# A minibinder on the surface of a DUF3124 protein

The starting design was a 78-residue minibinder that laid its first helix, its second strand and the loop between them against a DUF3124 domain-containing protein from Burkholderiales. All structures and binding outcomes described here were computed, not measured.

Target sequence: MKRPRLRTVLAAGAAAASLLCVPARAAIERLDDSASPRAQVRSDFANAQGMDGHMLVLPLGRVEYRLATAPHVGRRARIFYVIPAMVAGLRSPAGMLVQWRGNGAFAGGSGRPGDRVQVWNGVVQSPWMNETFELTLRVDPRELRMPSGSALSFESFFEIETLP

Starting binder: EKRIRVKMIVEVGGEVKEKDFRMYEDAAEAAVRLLSRALLRKYPNFDRFHVEFSETENEELVRRLREIVERVKREARQ

On the binder's helix, L34 rested on target F45 and L56, A31 and L35 met target P141, and R41 hydrogen-bonded to the backbone of target A46. From the strand and loop, K19 lay against target M51, M23 and A27 against target R142, and Y24 against target R91, which also formed a salt bridge with binder D26.

Each mutant was made from the best design so far, called the template, and compared with it. Mutations were carried forward only when the mutant became the template.

## The helix and the strand beside it

The first mutant combined F to P at position 21 with L to K at position 35. F21 had grazed target H54 and R142, while L35 had rested on target P141. The predicted outcome was a loss, and the mutant could not be placed reliably on the target. Proline may have disturbed the strand, or lysine may have brought a charge onto a nonpolar contact.

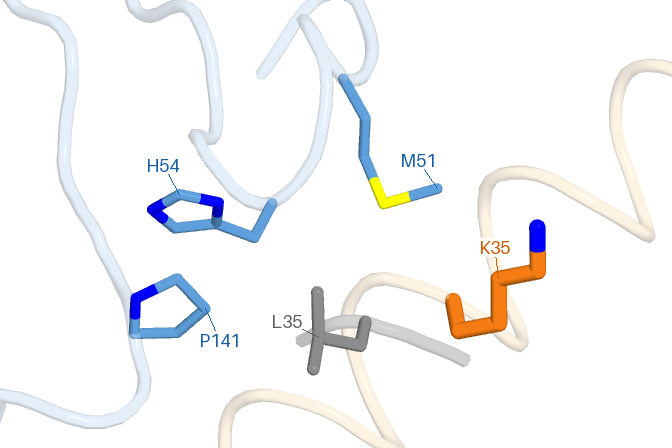
L to K at position 35, overlaid on the template's pose near target M51, H54 and P141, with the old side chain gray, the new one orange and target residues blue. Here and below, any dashes link polar atoms that lie close in one sampled model; the text follows the consensus of the predictions, so the two can differ.

Next came M to L at position 23, L to I at 35 and R to K at 41, where the old residues touched target R142, P141 and the A46 backbone, respectively. Predicted binding was essentially unchanged. L23 and I35 kept the same partners, and K41 traded the hydrogen bond for packing on target A48. Small gains and losses of contact elsewhere may have balanced out.

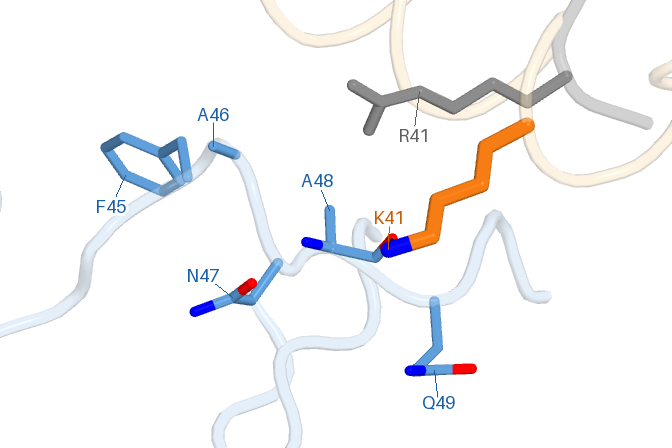
R to K at position 41, beside target F45, A46, N47, A48 and Q49.

R to K at position 3 was paired with A to V at position 30. Neither old residue had touched the target consistently. Modelled binding improved, and this mutant became the template. K3 still had no steady partner, while V30 brushed target L144 and M146. Extra nonpolar surface there plausibly helped, although the contact was light and the mutations were not tested separately.

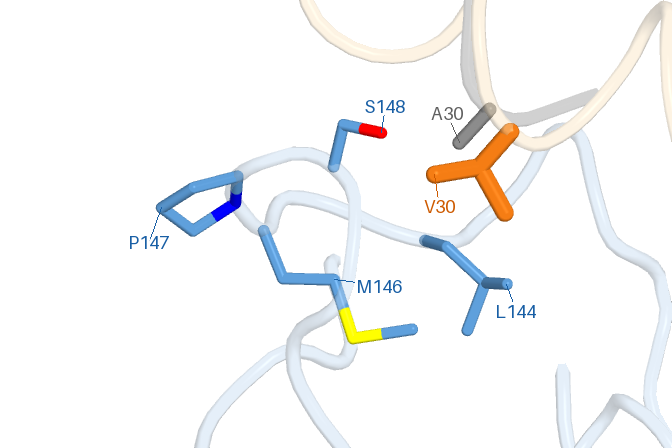
A to V at position 30, near target L144, M146, P147 and S148.

Y to R at position 24 and L to F at position 35 replaced residues lying on target R91 and P141, respectively. The pair was predicted to reduce affinity sharply, and no dependable pose emerged. An arginine could have been repelled by target R91, and a phenyl ring could have been too bulky beside target P141.

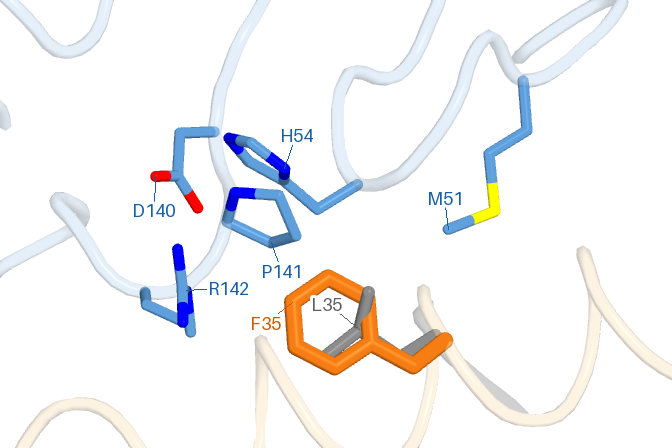
L to F at position 35, overlaid on the template's pose near target M51, H54, P141 and R142.

## The helix face over target F45 and L56

Another mutant carried E to K at position 29 and L to R at position 34. E29 had no regular partner, whereas L34 sat among target F45, L56 and P141. The model showed a large loss in affinity and left the binding geometry uncertain. Arginine was the likelier cause, since those nonpolar side chains offered nothing to compensate a buried charge.

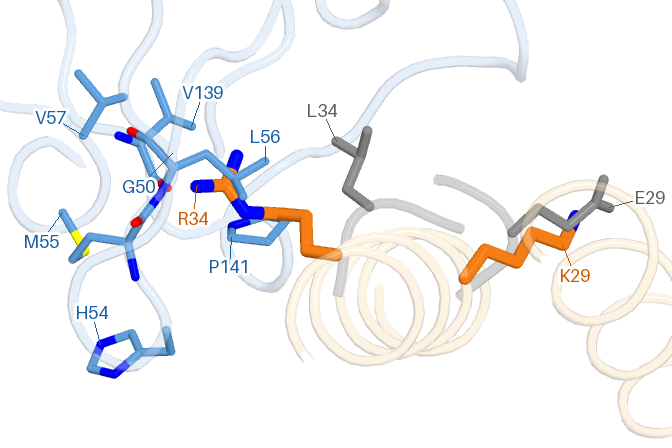
L to R at position 34 and E to K at 29, overlaid on the template's pose near target L56, V139 and P141.

L to I at position 34 was then joined by R to S at 37 and L to A at 39. L34 occupied the same nonpolar patch, R37 hydrogen-bonded to the backbone of target A46, and L39 skimmed target M51. This mutant ranked lower for predicted binding. It adopted a different pose, with I34 on target F45 and L144, and neither S37 nor A39 in steady contact. The lost hydrogen bond or isoleucine's branching close to the backbone could have been responsible.

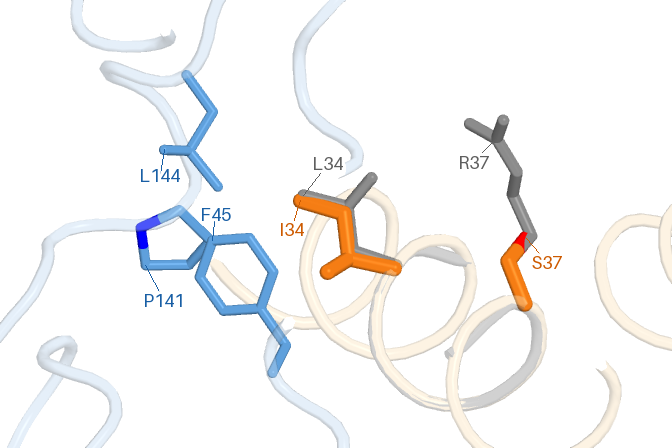
L to I at position 34 and R to S at 37, with the old binder overlaid on the new pose near target F45, P141 and L144.

L to V at position 34 came with A to Q at 38 and R to K at 41. Besides the patch under L34, this involved A38's contact with target M51 and R41's hydrogen bond, in this template to the backbone of target A48. The computed outcome was a heavy loss, with no trustworthy pose. Lysine at 41 had been tolerated earlier, so suspicion fell on the branched valine and on the longer, polar glutamine.

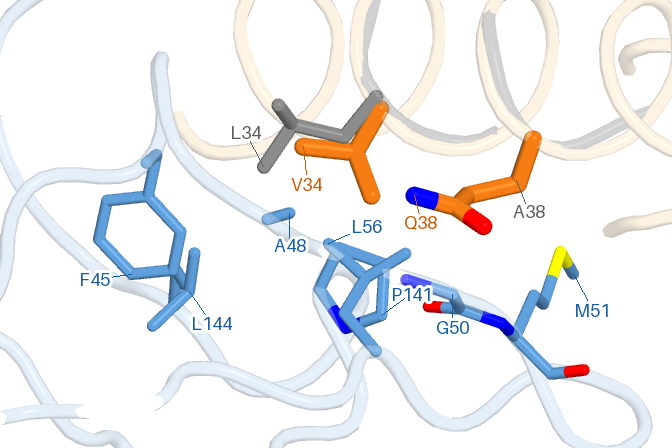
L to V at position 34 and A to Q at 38, overlaid on the template's pose near target F45, A48, M51 and L56.

## The loop and the contacts around target M51

F to I at position 21, D to S at 26 and V to A at 30 were made together. F21 had leaned on target R142, D26 had paired with target R91, and V30 had lightly touched target L144 and M146. Predicted binding was severely impaired, and the complex could not be modelled with confidence. Undoing the valine while also altering the strand and removing a salt bridge may have cost too much at once.

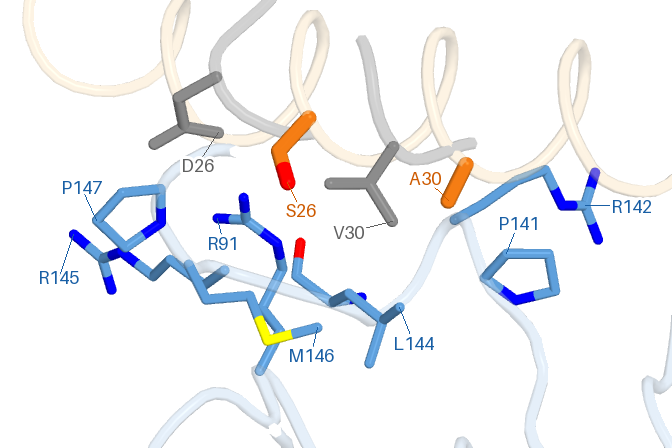
V to A at position 30 and D to S at 26, overlaid on the template's pose near target R91, L144 and M146.

M to L at position 23 returned, this time with A to V at position 38. M23 had lain on target R142 and A38 on target M51. Modelled binding improved greatly, making this the new template.

V38 nestled against target A48, G50, M51 and L56, and L23 reached target P141 as well as R142. The pose shifted: binder Y24 gained a hydrogen bond to target R91 and contact with target R145, while binder D26 lost its salt bridge to R91. Because L23 had already appeared in a neutral mutant, valine filling spare room was the likelier source of the gain, though it was never tested alone.

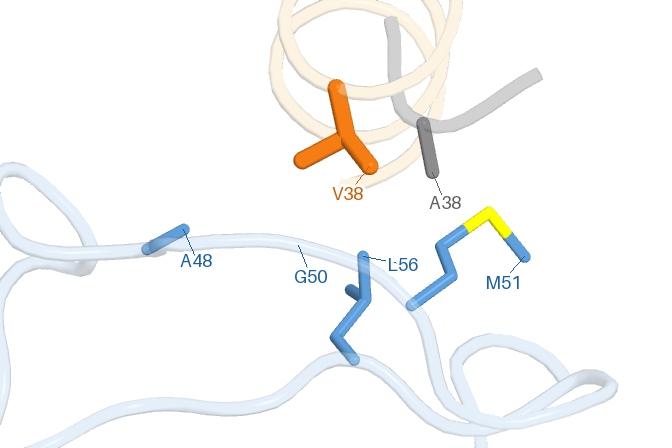
A to V at position 38, among target A48, G50, M51 and L56.

K to L at position 19 was combined with L to I at position 35. K19 now only skirted target G53, while L35 spanned target M51, L56 and P141. The combination was predicted to be strongly affinity-reducing. L19 made faint contact with target M51 and H54, and I35 retained only target P141. Binder Y24 and D26 both lost target R145, with which D26 had formed a salt bridge. Isoleucine had been tolerated in the earlier pose, so any misfit probably depended on its surroundings.

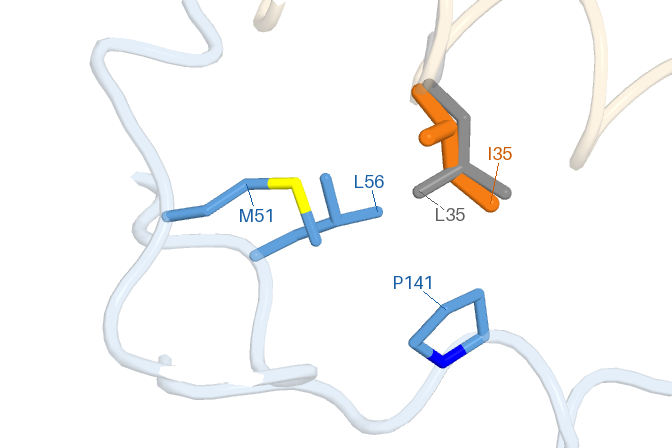
L to I at position 35, beside target M51, L56 and P141.

## The strand and loop along target R142 to P147

Y to I at position 24 accompanied A to L at position 31. Y24 had hydrogen-bonded to target R91 and lain against it, R142 and R145; A31 had just reached target P141 and L144. The model showed a steep fall in affinity and no convincing pose. Leucine may have overfilled the space at 31, though the change at 24 could also have contributed.

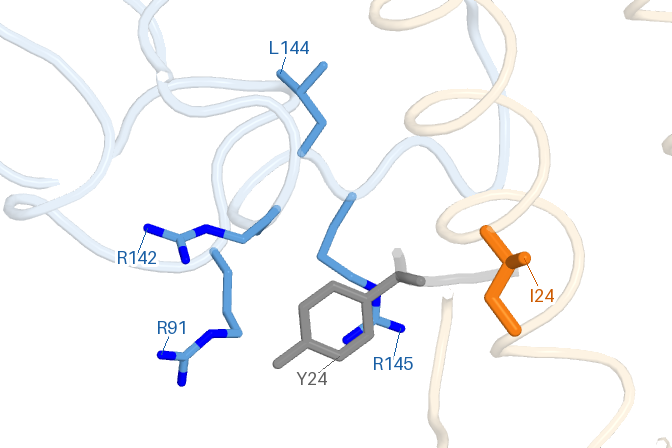
Y to I at position 24, overlaid on the template's pose near target R91, R142, L144 and R145.

In the loop, D to I at position 26 was tried with A to Y at position 27. D26 had packed along target R145, M146 and P147, with a salt bridge to R145 and a hydrogen bond to the M146 backbone. A27 had sat against target L144 through M146. This mutant ranked far lower for predicted binding, and its placement was unresolved. Isoleucine's side chain could not hydrogen-bond, and tyrosine was probably too large for alanine's place.

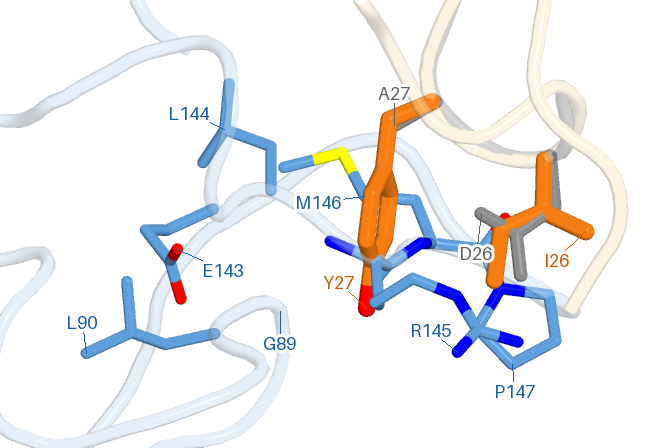
A to Y at position 27 and D to I at 26, overlaid on the template's pose near target L144, R145, M146 and P147.

F to M at position 21, R to P at 22 and L to A at 34 followed. F21 had covered target P141 and R142, R22 had grazed target R142, and L34 had rested on target F45 and L56. The predicted outcome was a large gain, and all three mutations entered the template.

M21 and P22 both packed on target R142, and A34 still met target F45 and L56. Alanine may have let the helix sit closer, and proline may have stiffened the strand, but the contacts did not clearly explain the size of the gain.

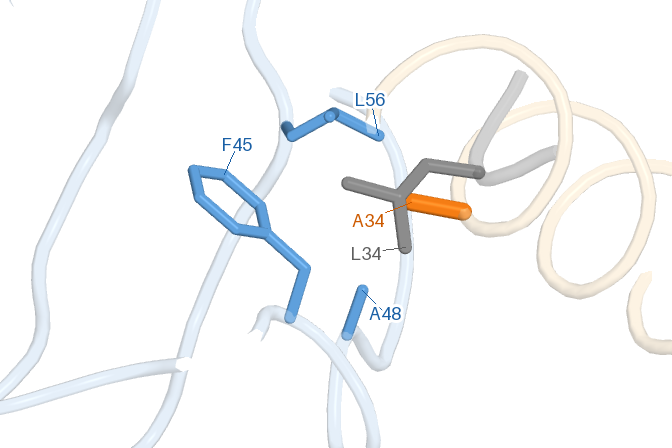
L to A at position 34, facing target F45, A48 and L56.

Y to S at position 24 and L to V at position 35 shortened the side chains lying among target R91, R142 and R145 and across target M51, L56 and P141, respectively. Predicted binding stayed about level. V35 kept leucine's partners, while S24 only brushed target R91, L144 and R145. A new salt bridge from binder E1 to target R91 may have offset the missing tyrosine.

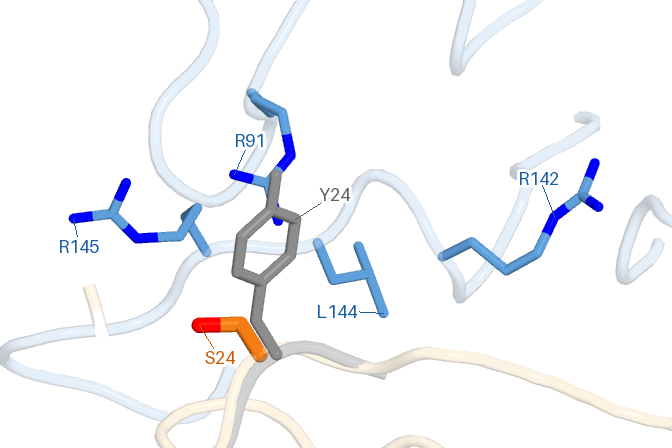
Y to S at position 24, near target R91, R142, L144 and R145.

D to N at position 26 was paired with R to Y at position 41. D26 had held target R145 and the M146 backbone, and R41 the backbone of target A48. Modelled binding held steady. N26 gave up the salt bridge but preserved the hydrogen bond and packing, while Y41 merely skimmed target Q49. Neither charge appeared essential.

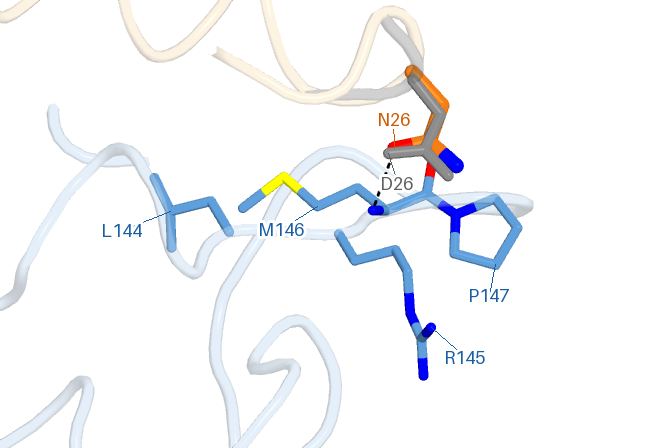
D to N at position 26, alongside target L144, R145, M146 and P147.

## Helix packing and the rim of the interface

L to V at position 23, V to D at 30 and V to L at 38 altered residues packed, in turn, on target P141, on target F45 and M146, and on target A48, G50 and M51. The set was predicted to reduce affinity greatly, and no credible pose was found. Aspartate probably put a charge on a nonpolar surface, and leucine may have outgrown the space that valine filled.

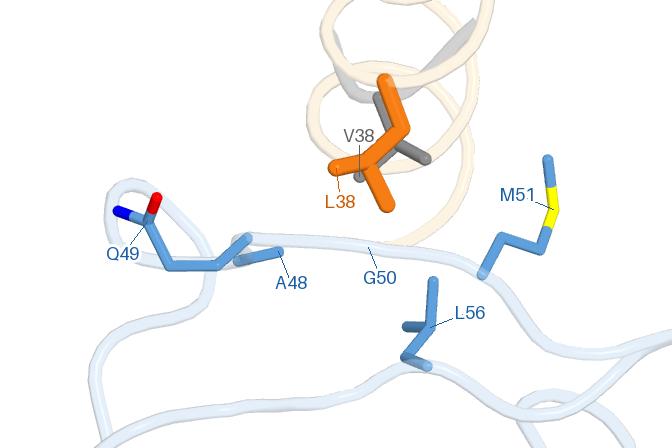
V to L at position 38, near target A48, Q49, G50, M51 and L56.

K to F at position 19, Y to P at 24 and D to S at 26 were combined. K19 had lain on target M51, Y24 among target R91, R142 and R145, and D26 along target R145 to P147. The model showed near parity in affinity. F19 stayed on target M51, P24 touched target R142, and S26 kept the hydrogen bond to the target M146 backbone. That bond, shared by aspartate, asparagine and serine, seemed more relevant than charge at 26.

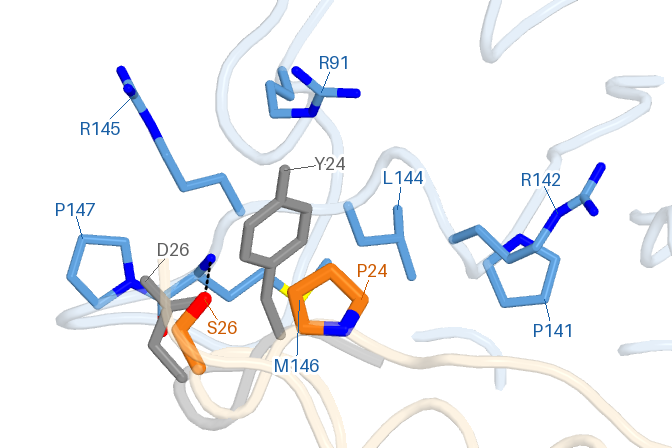
D to S at position 26 and Y to P at 24, near target R91, R142, R145 and M146.

## What the target asked of a binder

The best design was the template carrying K3, M21, P22, L23, V30, A34 and V38. It had a confidently modelled interface and far better predicted binding than the start.

Final binder: EKKIRVKMIVEVGGEVKEKDMPLYEDAAEVAVRALSRVLLRKYPNFDRFHVEFSETENEELVRRLREIVERVKREARQ

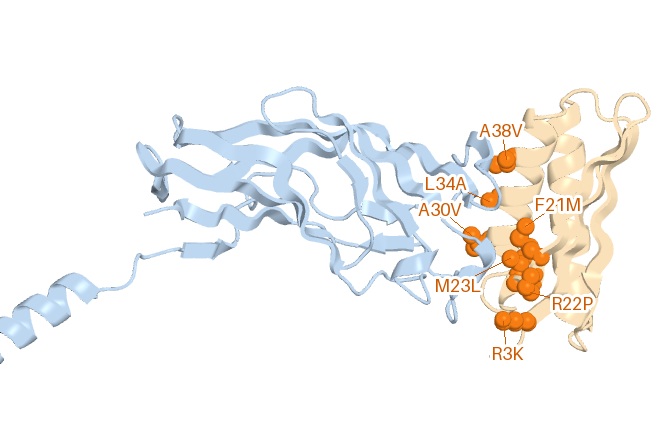
The final complex, with the target pale blue, the binder pale orange and side chains that differ from the start as orange spheres.

The predictions favored a helix face of compact nonpolar side chains: valine at binder position 30 against target F45 and M146, alanine at 34 over target F45 and L56, leucine or valine at 35 across target M51, L56 and P141, and valine at 38 against target A48, G50 and M51. On the strand, they favored M21 and P22 on target R142 and L23 on target P141. In the loop, they favored a small polar residue at 26 able to hydrogen-bond to the target M146 backbone. Binder positions 19, 24 and 41 accepted quite different side chains in some combinations.

Since mutations always came in groups, the warnings were inferences. The predictions argued against charge at binder positions 30, 34 and 35, isoleucine or valine at 34, bulk in place of A27 or A31, an aromatic ring at 35, and side chains longer than valine at 38.